Q: Which part of the target does this binder cover, and what is that surface made of? The target is UPF0102 protein DCS67_01635, a bacterial protein, and the binder is a nanobody of 124 residues. The sequences come first, with residues counted straight along each chain rather than by an antibody numbering scheme.

Target sequence: MGVNKRTVGLFYEKEAVQHLECLGYRLITQNYWTDSGEIDLVLIKDQTLYFVEVKYRSSDAFGSPRQAITYKKKINMKKSAMHYLKANHGDYQSFSISFMGITREANRLKFDFIENIFD

Starting nanobody: QVQLQESGGGLVQAGGSLKLSCTASGLTSKNANLGWFRQIARKKREFVASINLLIGYTNYLDSVKGRFIISRDDAKNTLYLQMNSLKPEDTAVYYCAAIQTNLLPTKAERFEYWGQGTQVTVSS

Predicted starting complex, target first:
Amino acid sequence: MGVNKRTVGLFYEKEAVQHLECLGYRLITQNYWTDSGEIDLVLIKDQTLYFVEVKYRSSDAFGSPRQAITYKKKINMKKSAMHYLKANHGDYQSFSISFMGITREANRLKFDFIENIFD
Amino acid sequence: QVQLQESGGGLVQAGGSLKLSCTASGLTSKNANLGWFRQIARKKREFVASINLLIGYTNYLDSVKGRFIISRDDAKNTLYLQMNSLKPEDTAVYYCAAIQTNLLPTKAERFEYWGQGTQVTVSS
Repeated sequence: MGVNKRTVGLFYEKEAVQHLECLGYRLITQNYWTDSGEIDLVLIKDQTLYFVEVKYRSSDAFGSPRQAITYKKKINMKKSAMHYLKANHGDYQSFSISFMGITREANRLKFDFIENIFD
Repeated sequence: QVQLQESGGGLVQAGGSLKLSCTASGLTSKNANLGWFRQIARKKREFVASINLLIGYTNYLDSVKGRFIISRDDAKNTLYLQMNSLKPEDTAVYYCAAIQTNLLPTKAERFEYWGQGTQVTVSS
């Protein structure tokens, strides 16, 4: 049973939110659009904003998760985070640009969360 | 060891402009924040402006917004403060400061490293 890419992406974004909320993150907004690109998730935990890119891979047959974020995407995430911070003032003291990788192992989802992709 | 050295201070008439420079050496993190503080006689150091080195996010004291512009030149490891439309109340010793963390700080006690300061005097 195939589903279109948009529906699959929305499903995995929802799974990422649920996983992160169980870890104490609180969702601020989803799909924040800027002229420099879209931020999939914006969350807050302990006064830190997390700007998260969510990526799903169906299996390892076509490559590894090691290729999760391109140089161009990293640049666009920086610009989009800047845009968010300039437009939105709130109760935060720091930020992080993050990545959530989701893979399927058997009948389970595996979550790989990188809090700061520039460390 | 992080070292900061300011230059460019001096005497200027009200309405004039001045550009401060701060050379920074020893920074090891792209997640650093650089900033400018000023001290008017017998008062605590006041936040003026800051820039986050990772994303370029800038923050300004409300009273200097639109008059002061913080910027940097990565090739020269130099932070700048362009000060336009100067007023006598801008008279102060200006300090360059740094912290090597992804915080977005505006309070002096959050900054770890400091320059020696440069005097800016604005005559009426």

A: The nanobody sits on a mostly greasy patch with polar and charged edges. Target helix residues K78, M82, L85 and K86 lie along one side, strand residues S94, F95 and I97 run through the middle, and loop residues Y92, Q93, N116, F118 and D119 complete it. From the binder, CDR2 brings L54, I55 and Y57 against the helix and F95, while CDR3 brings L104 to L85, Y92 and F95. Polar contacts surround this core: the binder's N31 hydrogen-bonds to D119, N102 to the backbone of F95, and R110 to Q93. Everything here, contacts and outcomes alike, is computed by a structure prediction model and its interface score; no experiment has confirmed any of it.

Q: Begin with a double edit, Y57→V/N102→I. Y57, in CDR2, packs against target residues M82, L85 and K86, and the side chain of N102, in CDR3, hydrogen-bonds to the backbone of F95. What happens when both become greasy, branched side chains?

A: This design is predicted to bind more weakly than the starting one, which stays the working design. The model settles on no reliable placement, so there are no new contacts to read. A likely reason is that valine has no aromatic ring to offer the helix and isoleucine's side chain cannot hydrogen-bond, though the pair cannot say which loss matters more.

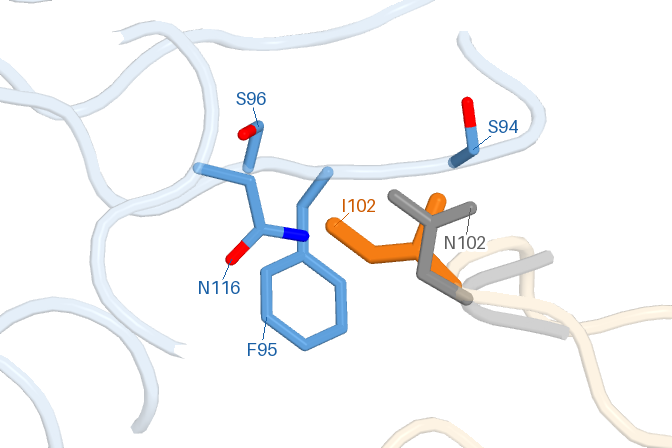
N102→I laid onto the earlier design's pose, near target residues S94, F95, S96 and N116, with the old side chain in gray, the new one in orange and the target's residues in blue. Throughout, dashed lines are the polar contacts of just the one model drawn; the description keeps to bonds found in a majority of the models.

Q: Now N102→L by itself. The asparagine still has its hydrogen bond to the backbone of F95. Can leucine take its place?

A: The edit is expected to reduce affinity, and the working design is unchanged. Again the model gives no dependable pose. With only one residue altered, the effect belongs to position 102: leucine is close to asparagine in size but its side chain is purely greasy, so the lost hydrogen bond is the probable cause.

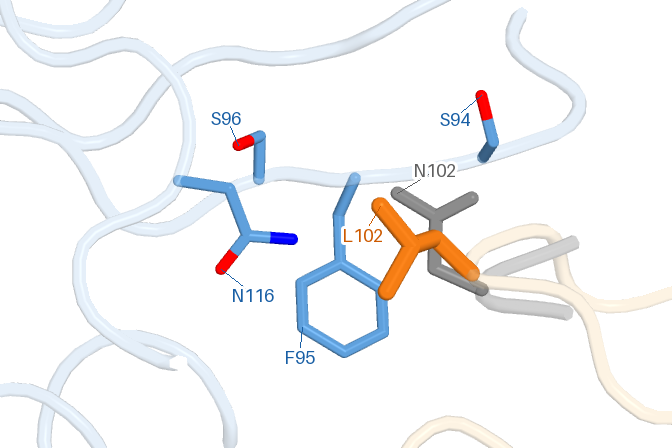
N102→L laid onto the earlier design's pose, with target residues S94, F95, S96 and N116.

Q: Consider N52→T/G56→R, both in CDR2. N52 packs on target F95, and G56 only grazes M82. What does the pair do?

A: It scores below the working design, so neither edit is kept. No trustworthy interface emerges for comparison. Arginine may be the poorer fit, since it adds a bulky positive charge to a surface that already carries K78 and K86, but the two edits came together and the threonine may share the blame.

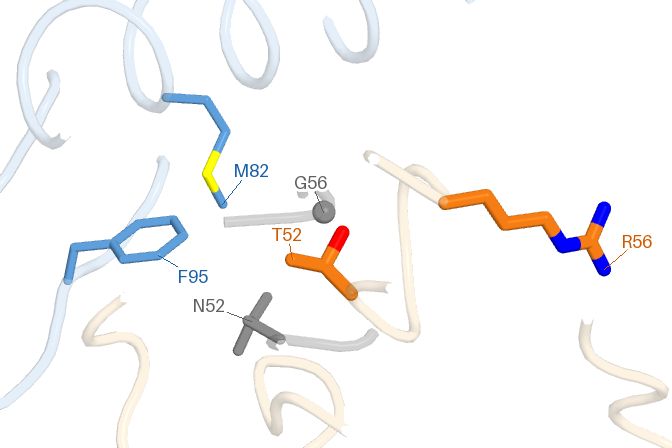
N52→T and G56→R, with target residues M82 and F95.

Q: Next, N31→D/L54→Y. N31, in CDR1, hydrogen-bonds to target D119, and L54 packs on K78, F95 and F118. How does this design compare?

A: It is predicted to diminish binding, and the working design stands. The model cannot place the variant with any certainty. An aspartate facing D119 would set two negative charges against each other, which is a plausible reason. Whether the larger, more polar tyrosine also hurts cannot be separated here.

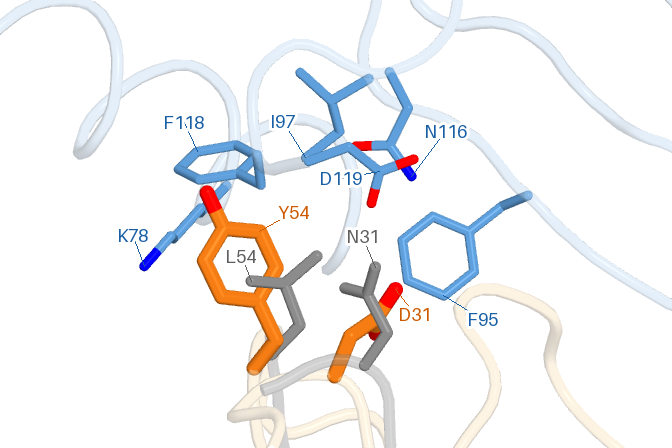
N31→D and L54→Y laid onto the earlier design's pose, with target residues K78, F95, I97, N116, F118 and D119.

Q: What about I55→L/G56→R? I55 packs on target K78 and F95, and G56 just brushes M82.

A: This design, too, is predicted to bind more weakly than the working design, which is retained. Its pose is too uncertain to yield contacts. Leucine keeps the size and greasiness of isoleucine, so the arginine, with its positive charge near lysines, is the easier suspect, but that is only an inference from a paired edit.

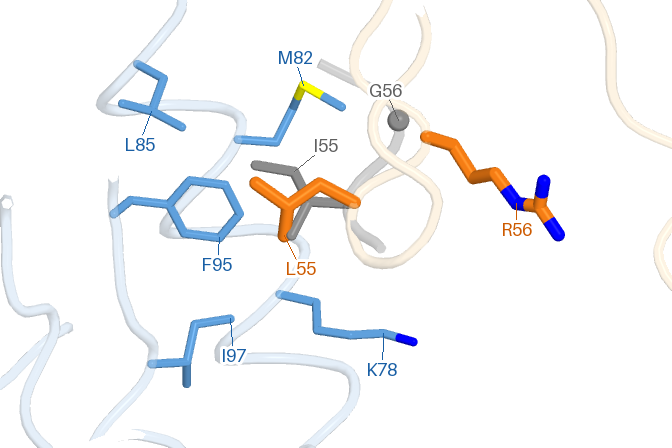
I55→L and G56→R, with target residues K78, M82, L85, F95 and I97.

Q: Back to position 57, this time with Y57→N alone. The tyrosine lies on M82, L85 and K86. Would a small polar residue serve?

A: It is expected to reduce affinity, so the tyrosine stays. The model finds no firm arrangement for the asparagine version. Asparagine is smaller, polar and has no ring, which probably leaves M82 and L85 poorly covered.

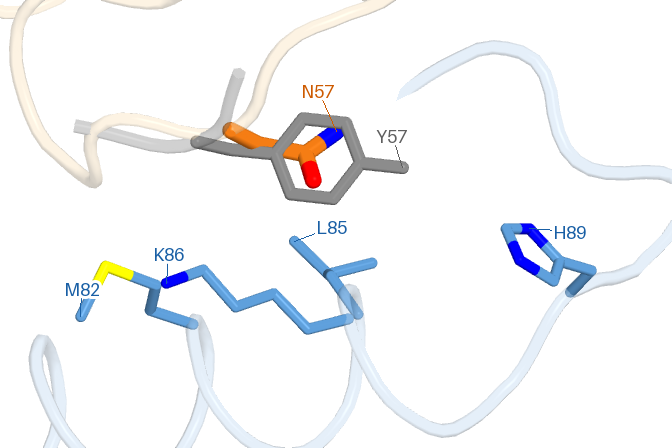
Y57→N, with target residues M82, L85, K86 and H89.

Q: Then L54→Q/L104→N, which alters two leucines in different loops. L54 packs on K78, F95 and F118. L104 packs on L85, Y92 and F95, and its backbone hydrogen-bonds with the backbone of Q93. What follows?

A: The design scores below the working design and is set aside. No settled interface is predicted. Both edits put a polar side chain where a greasy one met greasy or aromatic target residues, a likely mismatch, though the share of each is unknown.

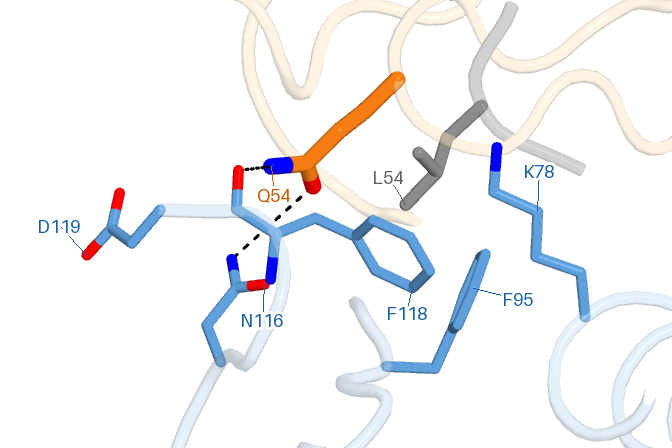
L54→Q, with target residues K78, F95, N116, F118 and D119.

Q: I55→T comes alone. The isoleucine packs on K78 and F95. Is threonine, which is also branched, close enough?

A: Apparently not: the edit is predicted to diminish binding, and isoleucine is kept. The model offers no clear pose to inspect. Threonine is smaller and carries a hydroxyl, so it probably gives F95 a poorer greasy partner.

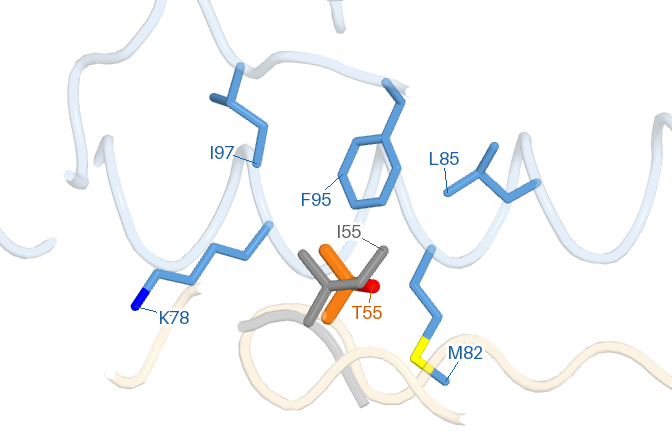
I55→T, with target residues K78, M82, L85, F95 and I97.

Q: Position 57 again, with Y57→W. The tyrosine touches M82, L85 and K86, and tryptophan keeps an aromatic character. Does that suffice?

A: The tryptophan design is predicted to bind more weakly than the working design, which carries on with tyrosine. No credible set of contacts comes with it. Tryptophan is bulkier than tyrosine, so extra size may be the problem; an aromatic ring alone does not seem to be enough.

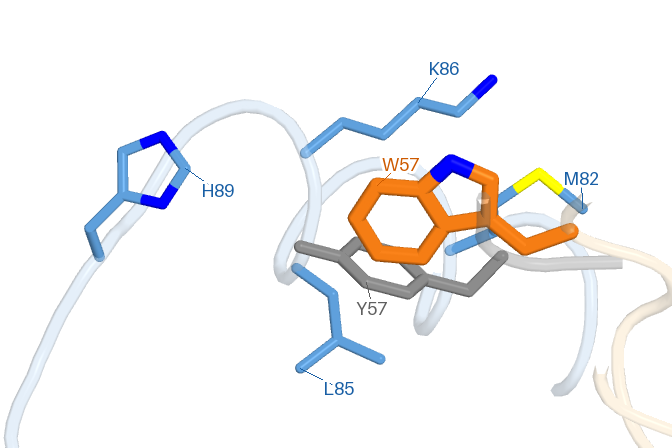
Y57→W, with target residues M82, L85, K86 and H89.

Q: Now N52→T/I99→V. N52 packs on F95, while I99, in CDR3, has no lasting contact with the target. What does this pair do?

A: It is predicted to bind much more tightly, and both edits enter the working design. T52 still packs on F95, and V99, like the isoleucine before it, makes no lasting contact. Elsewhere, S29 gains a hydrogen bond to D119, N31 one to N116, and L104 packs on Q93, while L54 lets go of F95. The added polar contacts may help, but the pair does not show which edit is responsible.

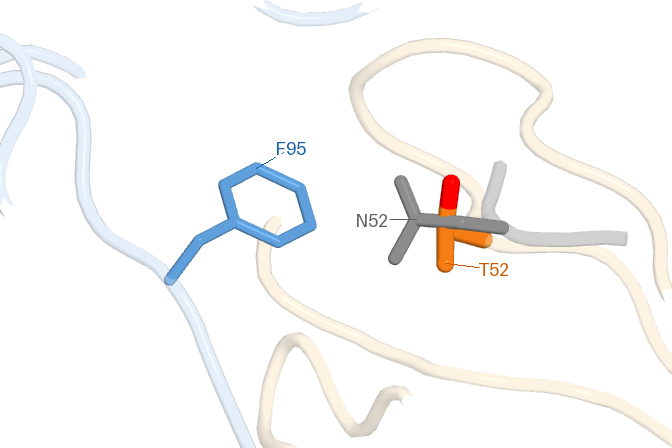
N52→T, with target residue F95.

Q: With T52 and V99 in place, the next edit is P105→S. The proline, in CDR3, packs on target Q93. What does serine change?

A: The edit is expected to enhance affinity by a large margin, and S105 joins the working design. Serine makes a side-chain hydrogen bond to Q93, and its backbone hydrogen-bonds with the backbone of Q93 as well. A small polar residue suits a polar glutamine, which is the probable reason for the gain.

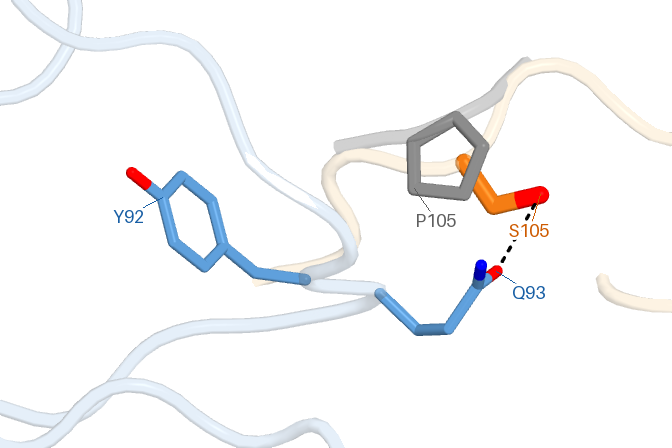
P105→S, with target residues Y92 and Q93.

Q: Next to it, L104→F/S105→L. L104 packs on L85, S94 and F95 and shares a backbone hydrogen bond with Q93; S105 has the two hydrogen bonds just described. Which way does this go?

A: It is predicted to bind far more weakly, so L104 and S105 remain. F104 keeps its backbone bond and touches more of the target, now reaching Y92 and Q93 too, yet L105 has no steady contact. N102 also loses a backbone hydrogen bond with F95. The loss of polar contact with Q93 is a likely factor, but the phenylalanine cannot be cleared.

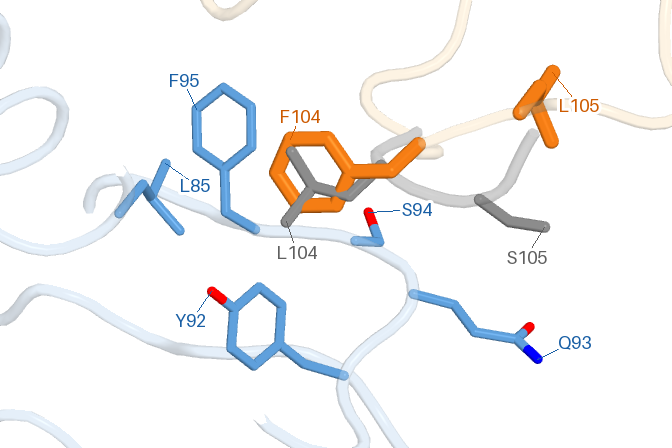
L104→F and S105→L, with target residues L85, Y92, Q93, S94 and F95.

Q: Y57→R is another single edit in CDR2, where the tyrosine covers M82, L85 and K86. How does arginine do?

A: It scores far below the working design, which keeps its tyrosine. The arginine makes only glancing contact with L85 and K86 and none with M82, and T52 loses its packing on F95. New packing of N31 on N116 and S105 on Q93 does not compensate. A positive charge beside K86 is the likely trouble.

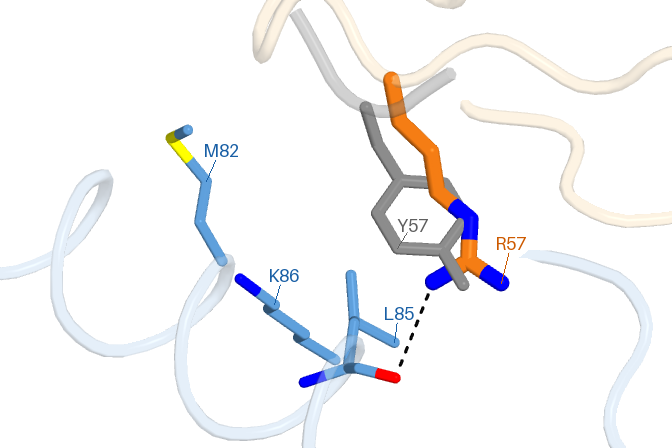
Y57→R, with target residues M82, L85 and K86.

Q: Then L54→Y/S105→D. L54 packs on K78, I97 and F118, and S105 hydrogen-bonds to Q93 through both side chain and backbone. What is the effect?

A: Binding is predicted to drop sharply, and the working design is unchanged. Y54 keeps K78 and F118 but loses I97; D105 keeps only the backbone bond to Q93. I55 also leaves M82, while N31 packs on N116 and N102 hydrogen-bonds to it. The missing side-chain bond to Q93 may contribute, but the edits cannot be told apart.

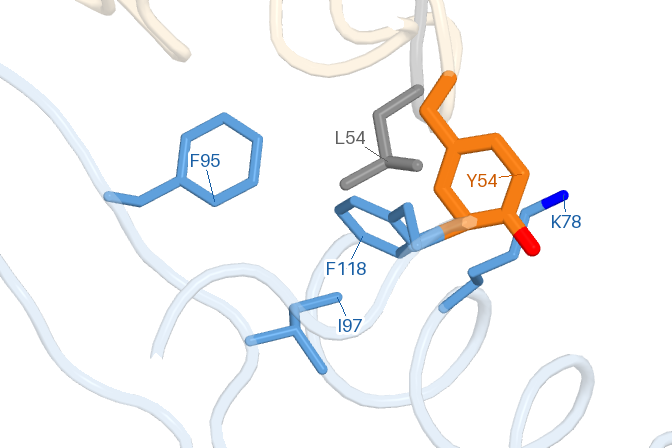
L54→Y, with target residues K78, F95, I97 and F118.

Q: Consider T52→N, which puts the starting residue back at that position while V99 and S105 stay. T52 packs on F95. Does asparagine alter anything?

A: The edit is predicted to boost binding, a plain gain but not a dramatic one, and N52 enters the working design. N52 packs on F95 just as threonine did. S105 now also packs on Q93, while the side chain of N102 gives up its hydrogen bond to the backbone of F95. These contacts do not clearly explain the gain.

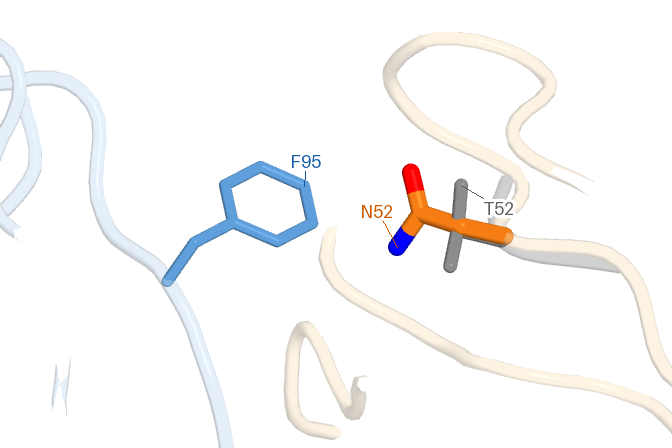
T52→N, with target residue F95.

Q: And L54→Q/L104→H? L54 packs on K78 and F118; L104 packs on L85, Y92, S94 and F95, with its backbone bonded to that of Q93.

A: This design is expected to reduce affinity greatly, and both leucines stay. The model no longer finds a pose it can stand behind. Two polar side chains replacing greasy ones on a largely greasy patch is the probable reason, with the blame still shared.

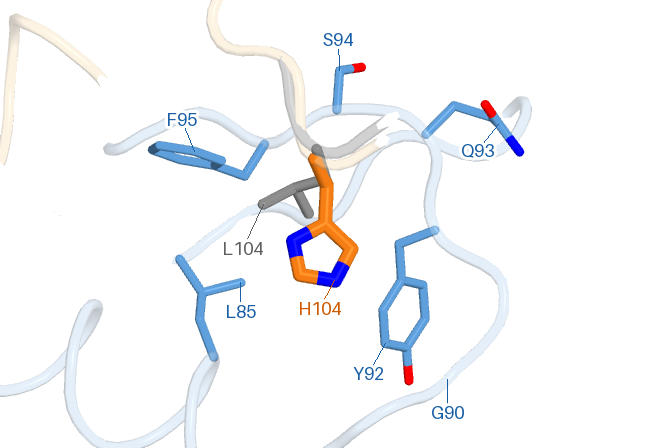
L104→H, with target residues L85, G90, Y92, Q93, S94 and F95.

Q: Where does that leave the working design?

A: It ranks first among all the designs, and it differs from the start by just two residues, I99→V and P105→S. It is predicted to bind far more tightly than the starting nanobody, with a well-defined modelled interface.

Best design: QVQLQESGGGLVQAGGSLKLSCTASGLTSKNANLGWFRQIARKKREFVASINLLIGYTNYLDSVKGRFIISRDDAKNTLYLQMNSLKPEDTAVYYCAAVQTNLLSTKAERFEYWGQGTQVTVSS

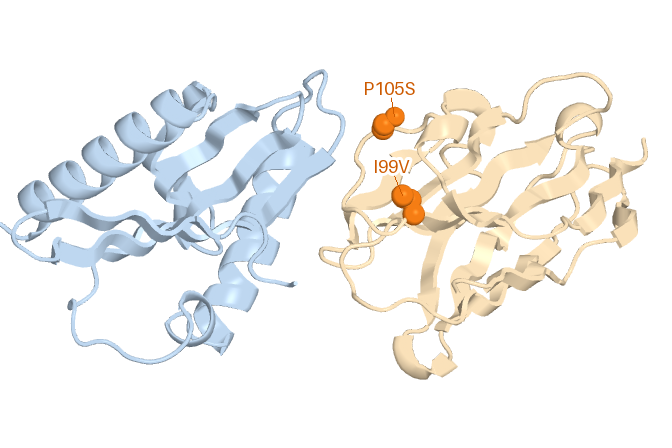
The whole final complex, with the target in pale blue, the binder in pale orange and the side chains that differ from the start as orange spheres.

Q: So what does this target want from a binder?

A: The predictions favor a greasy center with well-placed polar contacts around it. Tyrosine at 57 is the best supported choice for the helix face at M82 and L85: asparagine, tryptophan and arginine each fare worse alone, and valine does in a pair. Isoleucine at 55, against K78, M82 and F95, is preferred to threonine; leucine there was tried only beside G56→R.

Leucines at 54 and 104 also look worth keeping, the first on K78 and F118, the second on L85, Y92, S94 and F95. Polar replacements do badly at both, as do tyrosine at 54 and phenylalanine at 104, but every one of those designs carried a second edit.

Around that core, position 105 favors a small polar residue for Q93: serine beats proline in a clean comparison, while leucine and aspartate fail in pairs. Asparagine at 102 is favored over leucine, and at 52 over threonine in the later design. N31 reaches N116 and the backbone of F118, and aspartate there is a doubtful choice near D119. R110, never varied, keeps its hydrogen bond to Q93.

Valine at 99 seems useful even without touching the target: it arrived with N52→T, and the predicted gain survives when that edit is reversed. The things to avoid are added positive charge near K78 and K86, polar side chains facing the greasy center, and the assumption that more contacts mean a better predicted affinity.